# Side-chain swaps in a minibinder against dTDP-4-dehydrorhamnose 3,5-epimerase

The target is dTDP-4-dehydrorhamnose 3,5-epimerase, a bacterial enzyme of the pathway that makes dTDP-L-rhamnose.

Target sequence: MAEETLPATTRLVEGVTVETFAAPGLVAVTPPKHGDARGFLSETYGLERFARLGINTPFVQDNHTFSAAKGTIRGLHFQIPPHAQGKLVRVVRGAILDVVVDIRHGSPTFGMATAVTLSADNWRQFYVPPGFAHGFCTLTDNAEVLYRMTTYYAPEADRGLAFDDPALGIAWPVEPEKAILSDKDRNHPRLGDLPAYFGDEPPR

Starting binder, 79 residues: NQLEILFKILAKFSKIKDRLLKKYGYKNKDKAIDAFEKEKEEYAKTLSPEELKIFKKLHPIQKIRLKHDIRRLKEKAKR

This is the structural model for those sequences.
Amino acid sequence: MAEETLPATTRLVEGVTVETFAAPGLVAVTPPKHGDARGFLSETYGLERFARLGINTPFVQDNHTFSAAKGTIRGLHFQIPPHAQGKLVRVVRGAILDVVVDIRHGSPTFGMATAVTLSADNWRQFYVPPGFAHGFCTLTDNAEVLYRMTTYYAPEADRGLAFDDPALGIAWPVEPEKAILSDKDRNHPRLGDLPAYFGDEPPR
Amino acid sequence: NQLEILFKILAKFSKIKDRLLKKYGYKNKDKAIDAFEKEKEEYAKTLSPEELKIFKKLHPIQKIRLKHDIRRLKEKAKR
């Protein structure tokens, strides 16, 4: 059973639907499609427009994933400073439940999971600032995910958070033991064992 | 609304955590955690069913956050 997070606000900005969430910095955007009988054109990213929507950091690398089977989980992944990474995620074929966990220790929402459905049909994109662990579960076979990154892949900075940590309370649409994951993604630390990579201590 | 409830509960846990860190510091970690569990249980008794649903999602994270804050306080004291 997939359970997604309701947005805190929804607004229309320059023809783009913009959704915010409890965790500061998370933004979902749905750009318009301009269509006729042939199909449509959609500006799925523009540096200056997206900066005005709250996506202020330019992207330097795009990745594309293909996942054959429904119930495939990738994550939860992040890169640590100085290679901390923001991501803008969209689905070009099929659907995913996109899940992020705030791991900024100074954040009021530290440890909170946010989950949104992204699909080719809903045309939603989800922006994840640096300081979140990110992953997804495929909701369809043959899912294709396209995402932009604000910093290059840096394997020495690559880290993970356990997707099935009970403290996170993530309602994955597949039982964790039946999910298709890499060995690496099944062996990440739980939140309580994760070093404090982001944010400072709260005030005294 | 649900967002108001969320931040009300987060604010309460923040107050509990700040007080326990001040009272026990890093040298009395087990006492701080025991006090947290006691105060968490007492707070739960004051909540409506709707609030309790959100509380149940949040309290394990807040315990983890307290443990992290204690660890950070200890690390700072060693410098």

The site centres on the target's loop from His105 to Phe110 and the adjoining strand residues Gly111 and Met112. Around them lie Ala8, Ala22, Ala167, Leu191, Gly192 and Asp200. All structures and outcomes described here are computed predictions rather than laboratory measurements.

The binder meets this largely nonpolar surface with helices 1 and 3. Each round applies swaps to the parent sequence, meaning the best design so far, and is judged against it.

## 1. R65F, R72Q and K76R

All three swaps lie in binder helix 3. Arg65 hydrogen-bonds to the backbone of target His105 and Ser107 and rests against Phe110. Arg72 forms a salt bridge with target Asp200, while Lys76 has no lasting contact.

Computed binding goes down sharply, and the variant has no reliable bound position. Phenylalanine cannot supply arginine's hydrogen bonds and glutamine lacks its charge, so either loss could contribute.

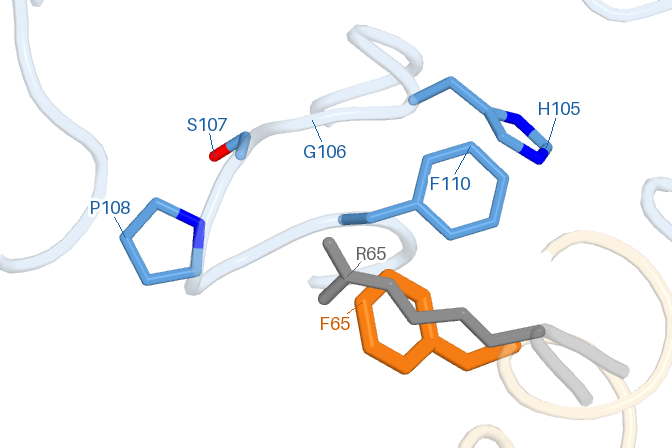
R65F beside target His105, Ser107 and Phe110, with the old side chain gray, the new one orange and target residues blue. Throughout, dashed lines are the polar contacts of just the one model drawn; the text counts only contacts that most of the models share.

## 2. L10F and I64R

Leu10, in binder helix 1, grazes target Pro108 and Thr109. Ile64, in helix 3, sits against target Leu191 and Gly192.

Predicted affinity decreases greatly, and no convincing complex forms. A charged side chain on a nonpolar patch is a plausible cause, though the bulkier Phe10 may also interfere.

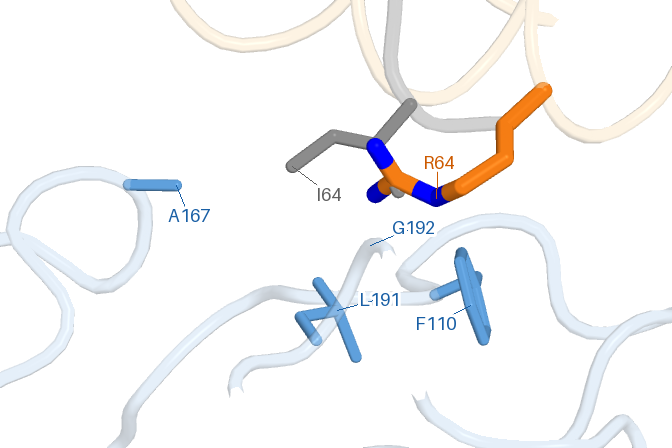
I64R among target Phe110, Ala167, Leu191 and Gly192.

## 3. I64S and L73D

Binder Ile64, the partner of target Leu191 and Gly192, now becomes serine. Leu73, farther along helix 3, makes no persistent contact.

The result is a large decrease in predicted affinity, with the binder's placement uncertain. Serine is probably too small and polar to cover target Leu191, and aspartate at 73 may weaken the helix.

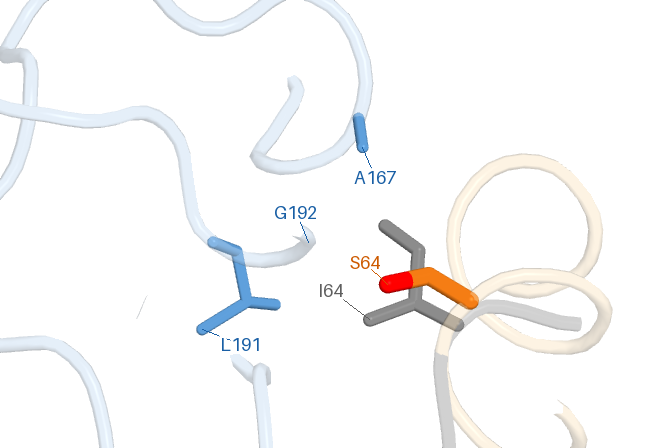
I64S, laid onto the parent's pose, near target Ala167, Leu191 and Gly192.

## 4. L6E and K76R

Binder Leu6 lies in helix 1 against target Met112, whereas Lys76 in helix 3 has no regular partner.

Computed binding goes down steeply, leaving no dependable contacts to inspect. Because K76R keeps its charge, the likelier cause is a carboxylate facing the nonpolar methionine, although the swaps are not tested apart.

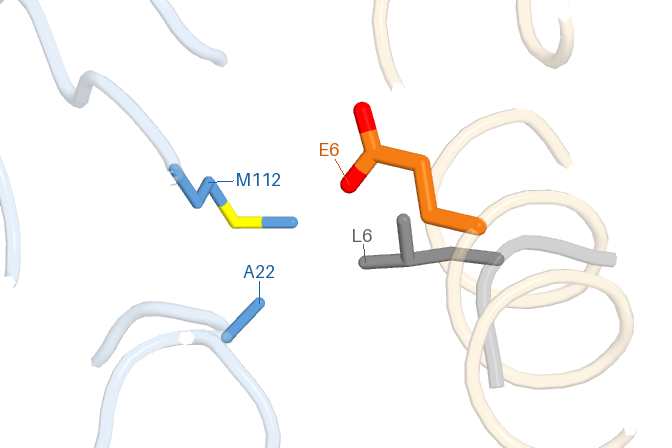
L6E with target Ala22 and Met112.

## 5. L6V and R72H

These swaps alter binder Leu6, which touches target Met112, and Arg72, which pairs with target Asp200.

Predicted affinity decreases by a wide margin. Val6 only brushes Met112, and His72 replaces the salt bridge with a hydrogen bond to Asp200 while leaning on that residue and target Pro202. Binder Asp69 gains contact with target Pro203, but binder His68 loses target Phe110. The new peripheral contacts apparently cannot repay the weaker nonpolar packing and lost charge pair.

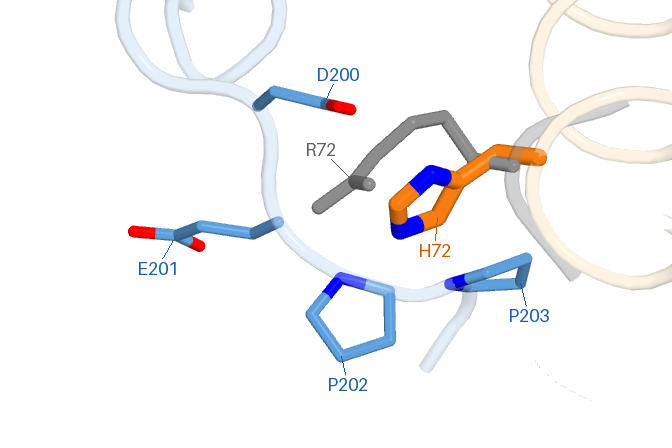
R72H alongside target Asp200 through Pro203.

## 6. L58D and P60A

In binder helix 3, Leu58 has no stable target contact, and Pro60 rests on target Ala167.

Computed binding goes far down, and the binder cannot be placed with confidence. Alanine may lose proline's fit, or Asp58 may disturb the binder's own packing.

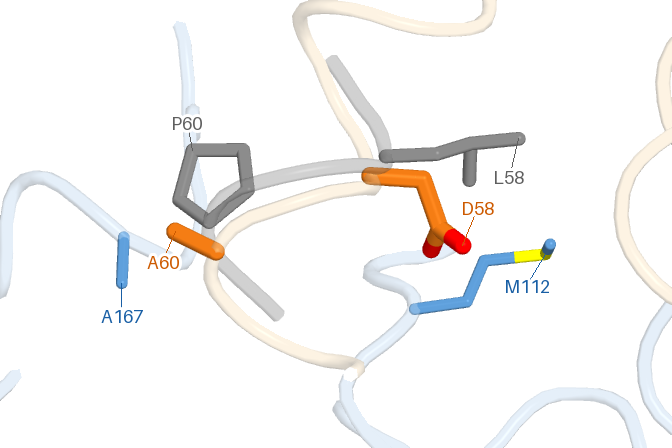
P60A and L58D with target Met112 and Ala167.

## 7. K40S and R79Q

Lys40 sits in binder helix 2, and Arg79 ends the chain. Neither engages the target consistently.

Predicted affinity increases, and both swaps enter the parent sequence. The new residues also lack steady contacts, although binder His68 now reaches target Gly192. The pair removes two positive charges, but the contacts offer no direct explanation for the gain.

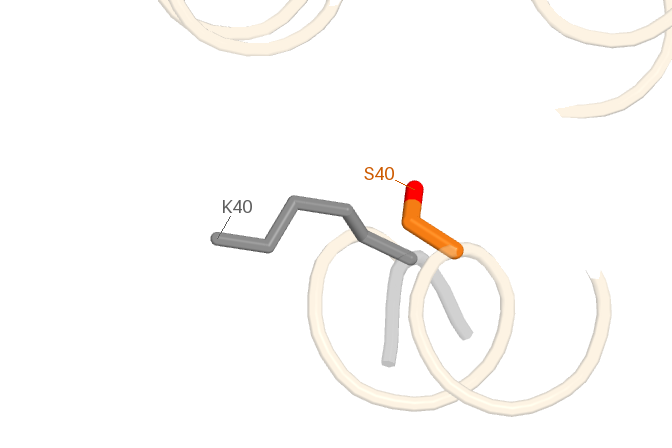
K40S, with no target residue near enough to draw.

## 8. L3M, K17R and E37D

Binder Leu3, early in helix 1, touches target Ala8 and Ala22. Lys17 in the same helix and Glu37 in helix 2 have no lasting target partners.

Computed binding goes up, and all three swaps are carried forward. Met3 meets the same two alanines, while Arg17 and Asp37 add no steady contact. Flexible methionine may fit these small side chains better, but its share of the gain is not isolated.

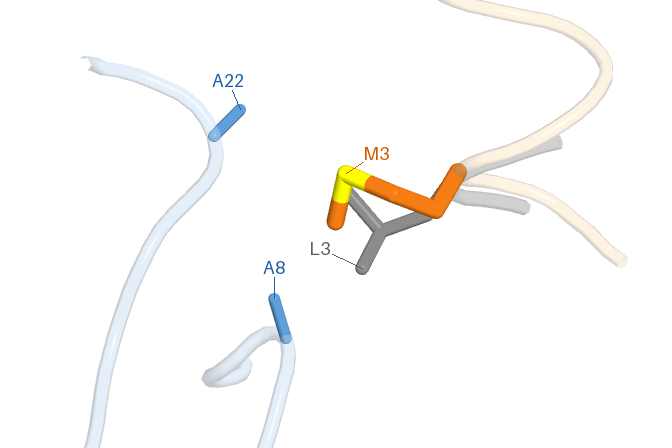
L3M beside target Ala8 and Ala22.

## 9. L10F and H68Q

Binder Leu10 lightly touches target Pro108 and Thr109. His68, in helix 3, lies against target His105, Phe110 and Gly192 and hydrogen-bonds to the backbone of Leu191.

Predicted affinity decreases sharply, with no trustworthy bound arrangement. Glutamine can hydrogen-bond but lacks the flat ring that probably suits these aromatic neighbours. L10F also appears in round 2, so it could contribute to both losses.

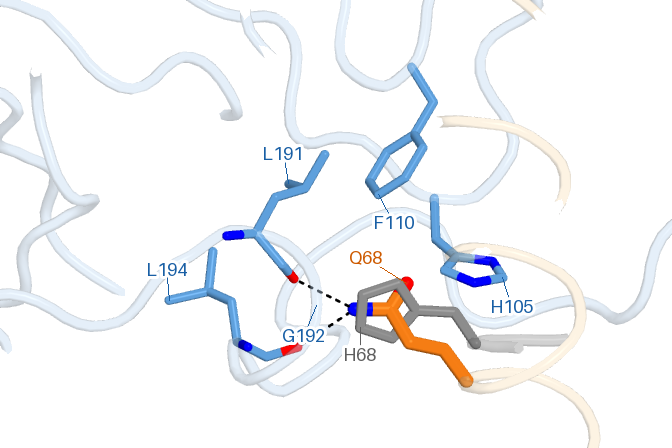
H68Q among target His105, Phe110, Leu191, Gly192 and Leu194.

## 10. I64V and R65F

In the parent sequence, Ile64 contacts target Leu191, while Arg65 bonds to the backbone of target His105 and Ser107 and touches Phe110.

Computed binding goes down heavily, and the complex is poorly defined. A second loss involving R65F suggests that an aromatic ring cannot replace those hydrogen bonds, though the shorter Val64 may also cost packing.

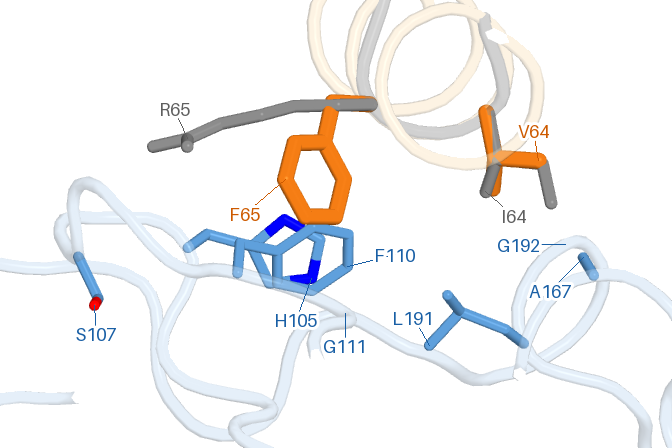
R65F and I64V, laid onto the parent's pose, near target His105, Ser107, Phe110 and Leu191.

## 11. F7M and R72P

Phe7, in binder helix 1, covers target Ala22, Pro108 and Thr109. In this parent's model, Arg72 lies against target His105 and Ala196 rather than pairing with Asp200.

A large decrease in predicted affinity follows, without a reliable binding position. Proline probably disrupts helix 3, and methionine may cover the target loop less well than a ring does.

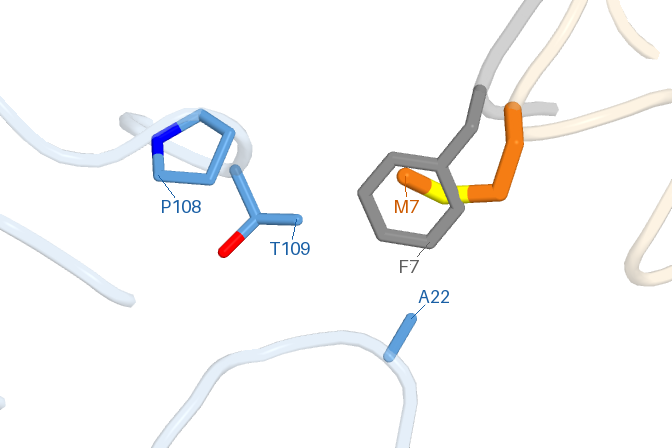
F7M with target Ala22, Pro108 and Thr109.

## 12. S14A and D69E

Neither Ser14 in binder helix 1 nor Asp69 in helix 3 holds a steady target contact.

Computed binding goes up, and the parent sequence takes both swaps. Neither new residue gains a lasting partner, and binder His68 loses target Gly192, so contacts do not explain the result. Alanine and glutamate favor helices more than the residues they replace, which may stabilize the binder.

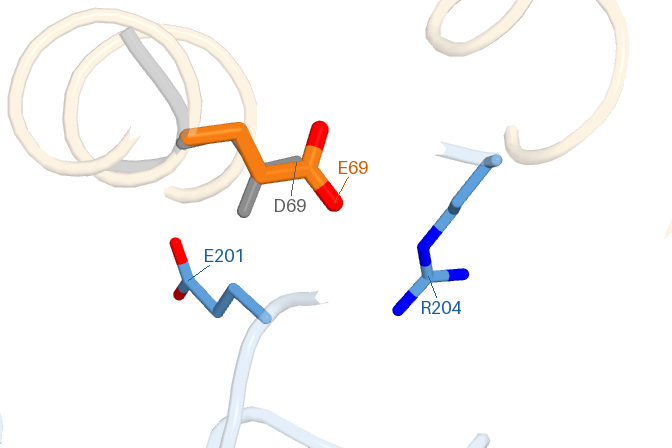
D69E with target Glu201 and Arg204.

## 13. L10R and D18N

Both positions are in binder helix 1, where Leu10 skims target Pro108 and Thr109 and Asp18 has no regular contact.

Predicted affinity decreases steeply, and the binder's position is unresolved. Arginine may be too long or too polar for position 10, although an effect of Asn18 cannot be excluded.

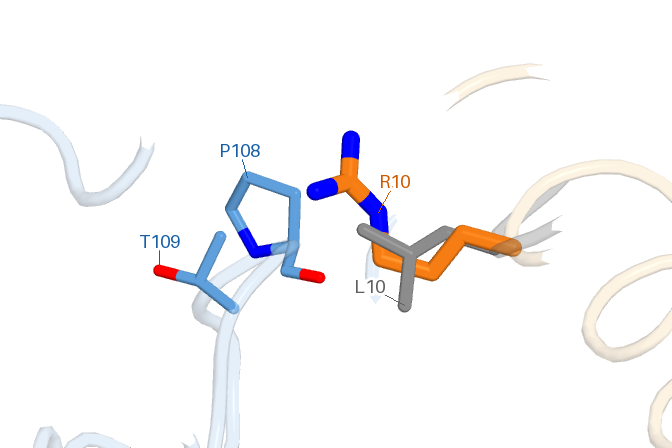
L10R near target Pro108 and Thr109.

## 14. L10Q and I64M

Binder Leu10 borders target Pro108 and Thr109, and Ile64 rests on target Leu191.

Computed binding goes down greatly, with no credible docked structure. Methionine is nonpolar but lacks isoleucine's branched shape, while glutamine makes position 10 polar. Every replacement tried at either position accompanies a large loss, suggesting that shape matters as well as polarity, though none is tested alone.

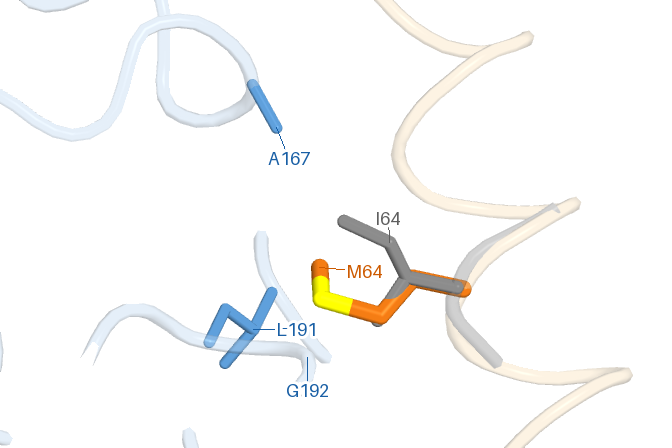
I64M, laid onto the parent's pose, beside target Ala167, Leu191 and Gly192.

## 15. I61Y and R72I

In binder helix 3, Ile61 sits on target Phe110 and Gly111, and Arg72 again forms a salt bridge with target Asp200.

Predicted affinity decreases sharply, and no well-defined complex emerges. Tyrosine may be too large for the space over Gly111, and isoleucine cannot pair with a carboxylate.

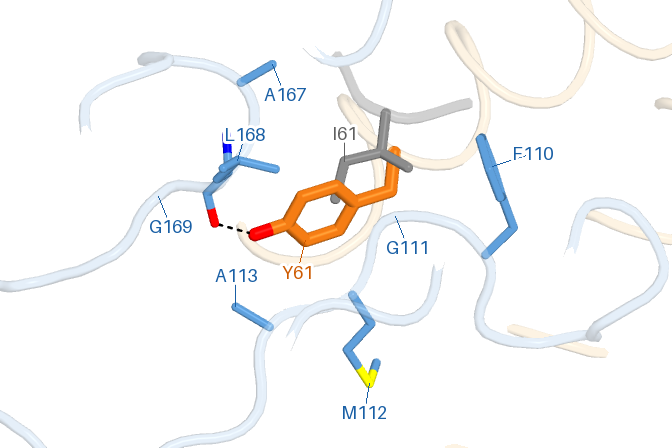
I61Y among target Phe110, Gly111, Met112 and Ala167.

## The resulting design and what the target favors

The best design comes from round 12 and carries L3M, S14A, K17R, E37D, K40S, D69E and R79Q. Its computed binding is far above that of the start, and its interface is predicted with confidence.

Final sequence: NQMEILFKILAKFAKIRDRLLKKYGYKNKDKAIDAFDKESEEYAKTLSPEELKIFKKLHPIQKIRLKHEIRRLKEKAKQ

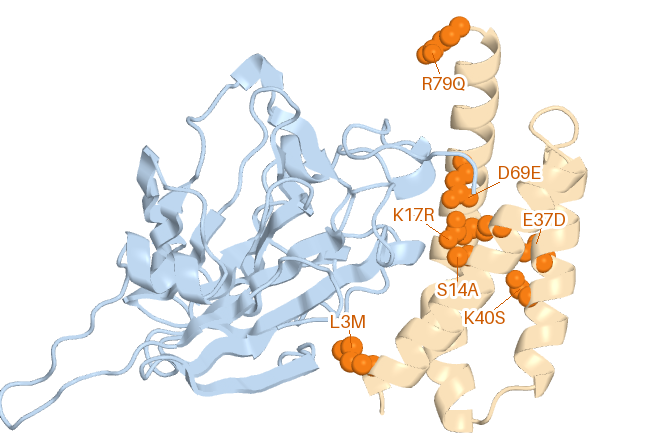
The final complex, with the target pale blue, the binder pale orange and side chains that differ from the start as orange spheres.

The predictions favor a closely fitted nonpolar face. On binder helix 1, Met3 covers target Ala8 and Ala22, Leu6 meets target Met112, and aromatic Phe7 spans target Ala22, Pro108 and Thr109. On helix 3, Pro60 rests on target Ala167, and the branched Ile61 and Ile64 meet target Phe110 and Leu191, respectively.

The favored polar groups mostly address the target's backbone: binder Arg65 bonds to His105 and Ser107, the ring of binder His68 to Leu191, and binder Arg71 to Gly192. Binder Arg72 supplies a positive charge for target Asp200.

Because swaps always come in groups, individual preferences remain inferences. The predictions argue against charged or shorter residues at binder positions 6 and 64, extra bulk at 61, proline at 72, and replacing Leu10, Arg65, His68 or Arg72. They favor preserving the central contacts and a nonpolar residue at position 3, while making mild changes away from direct contact with the target.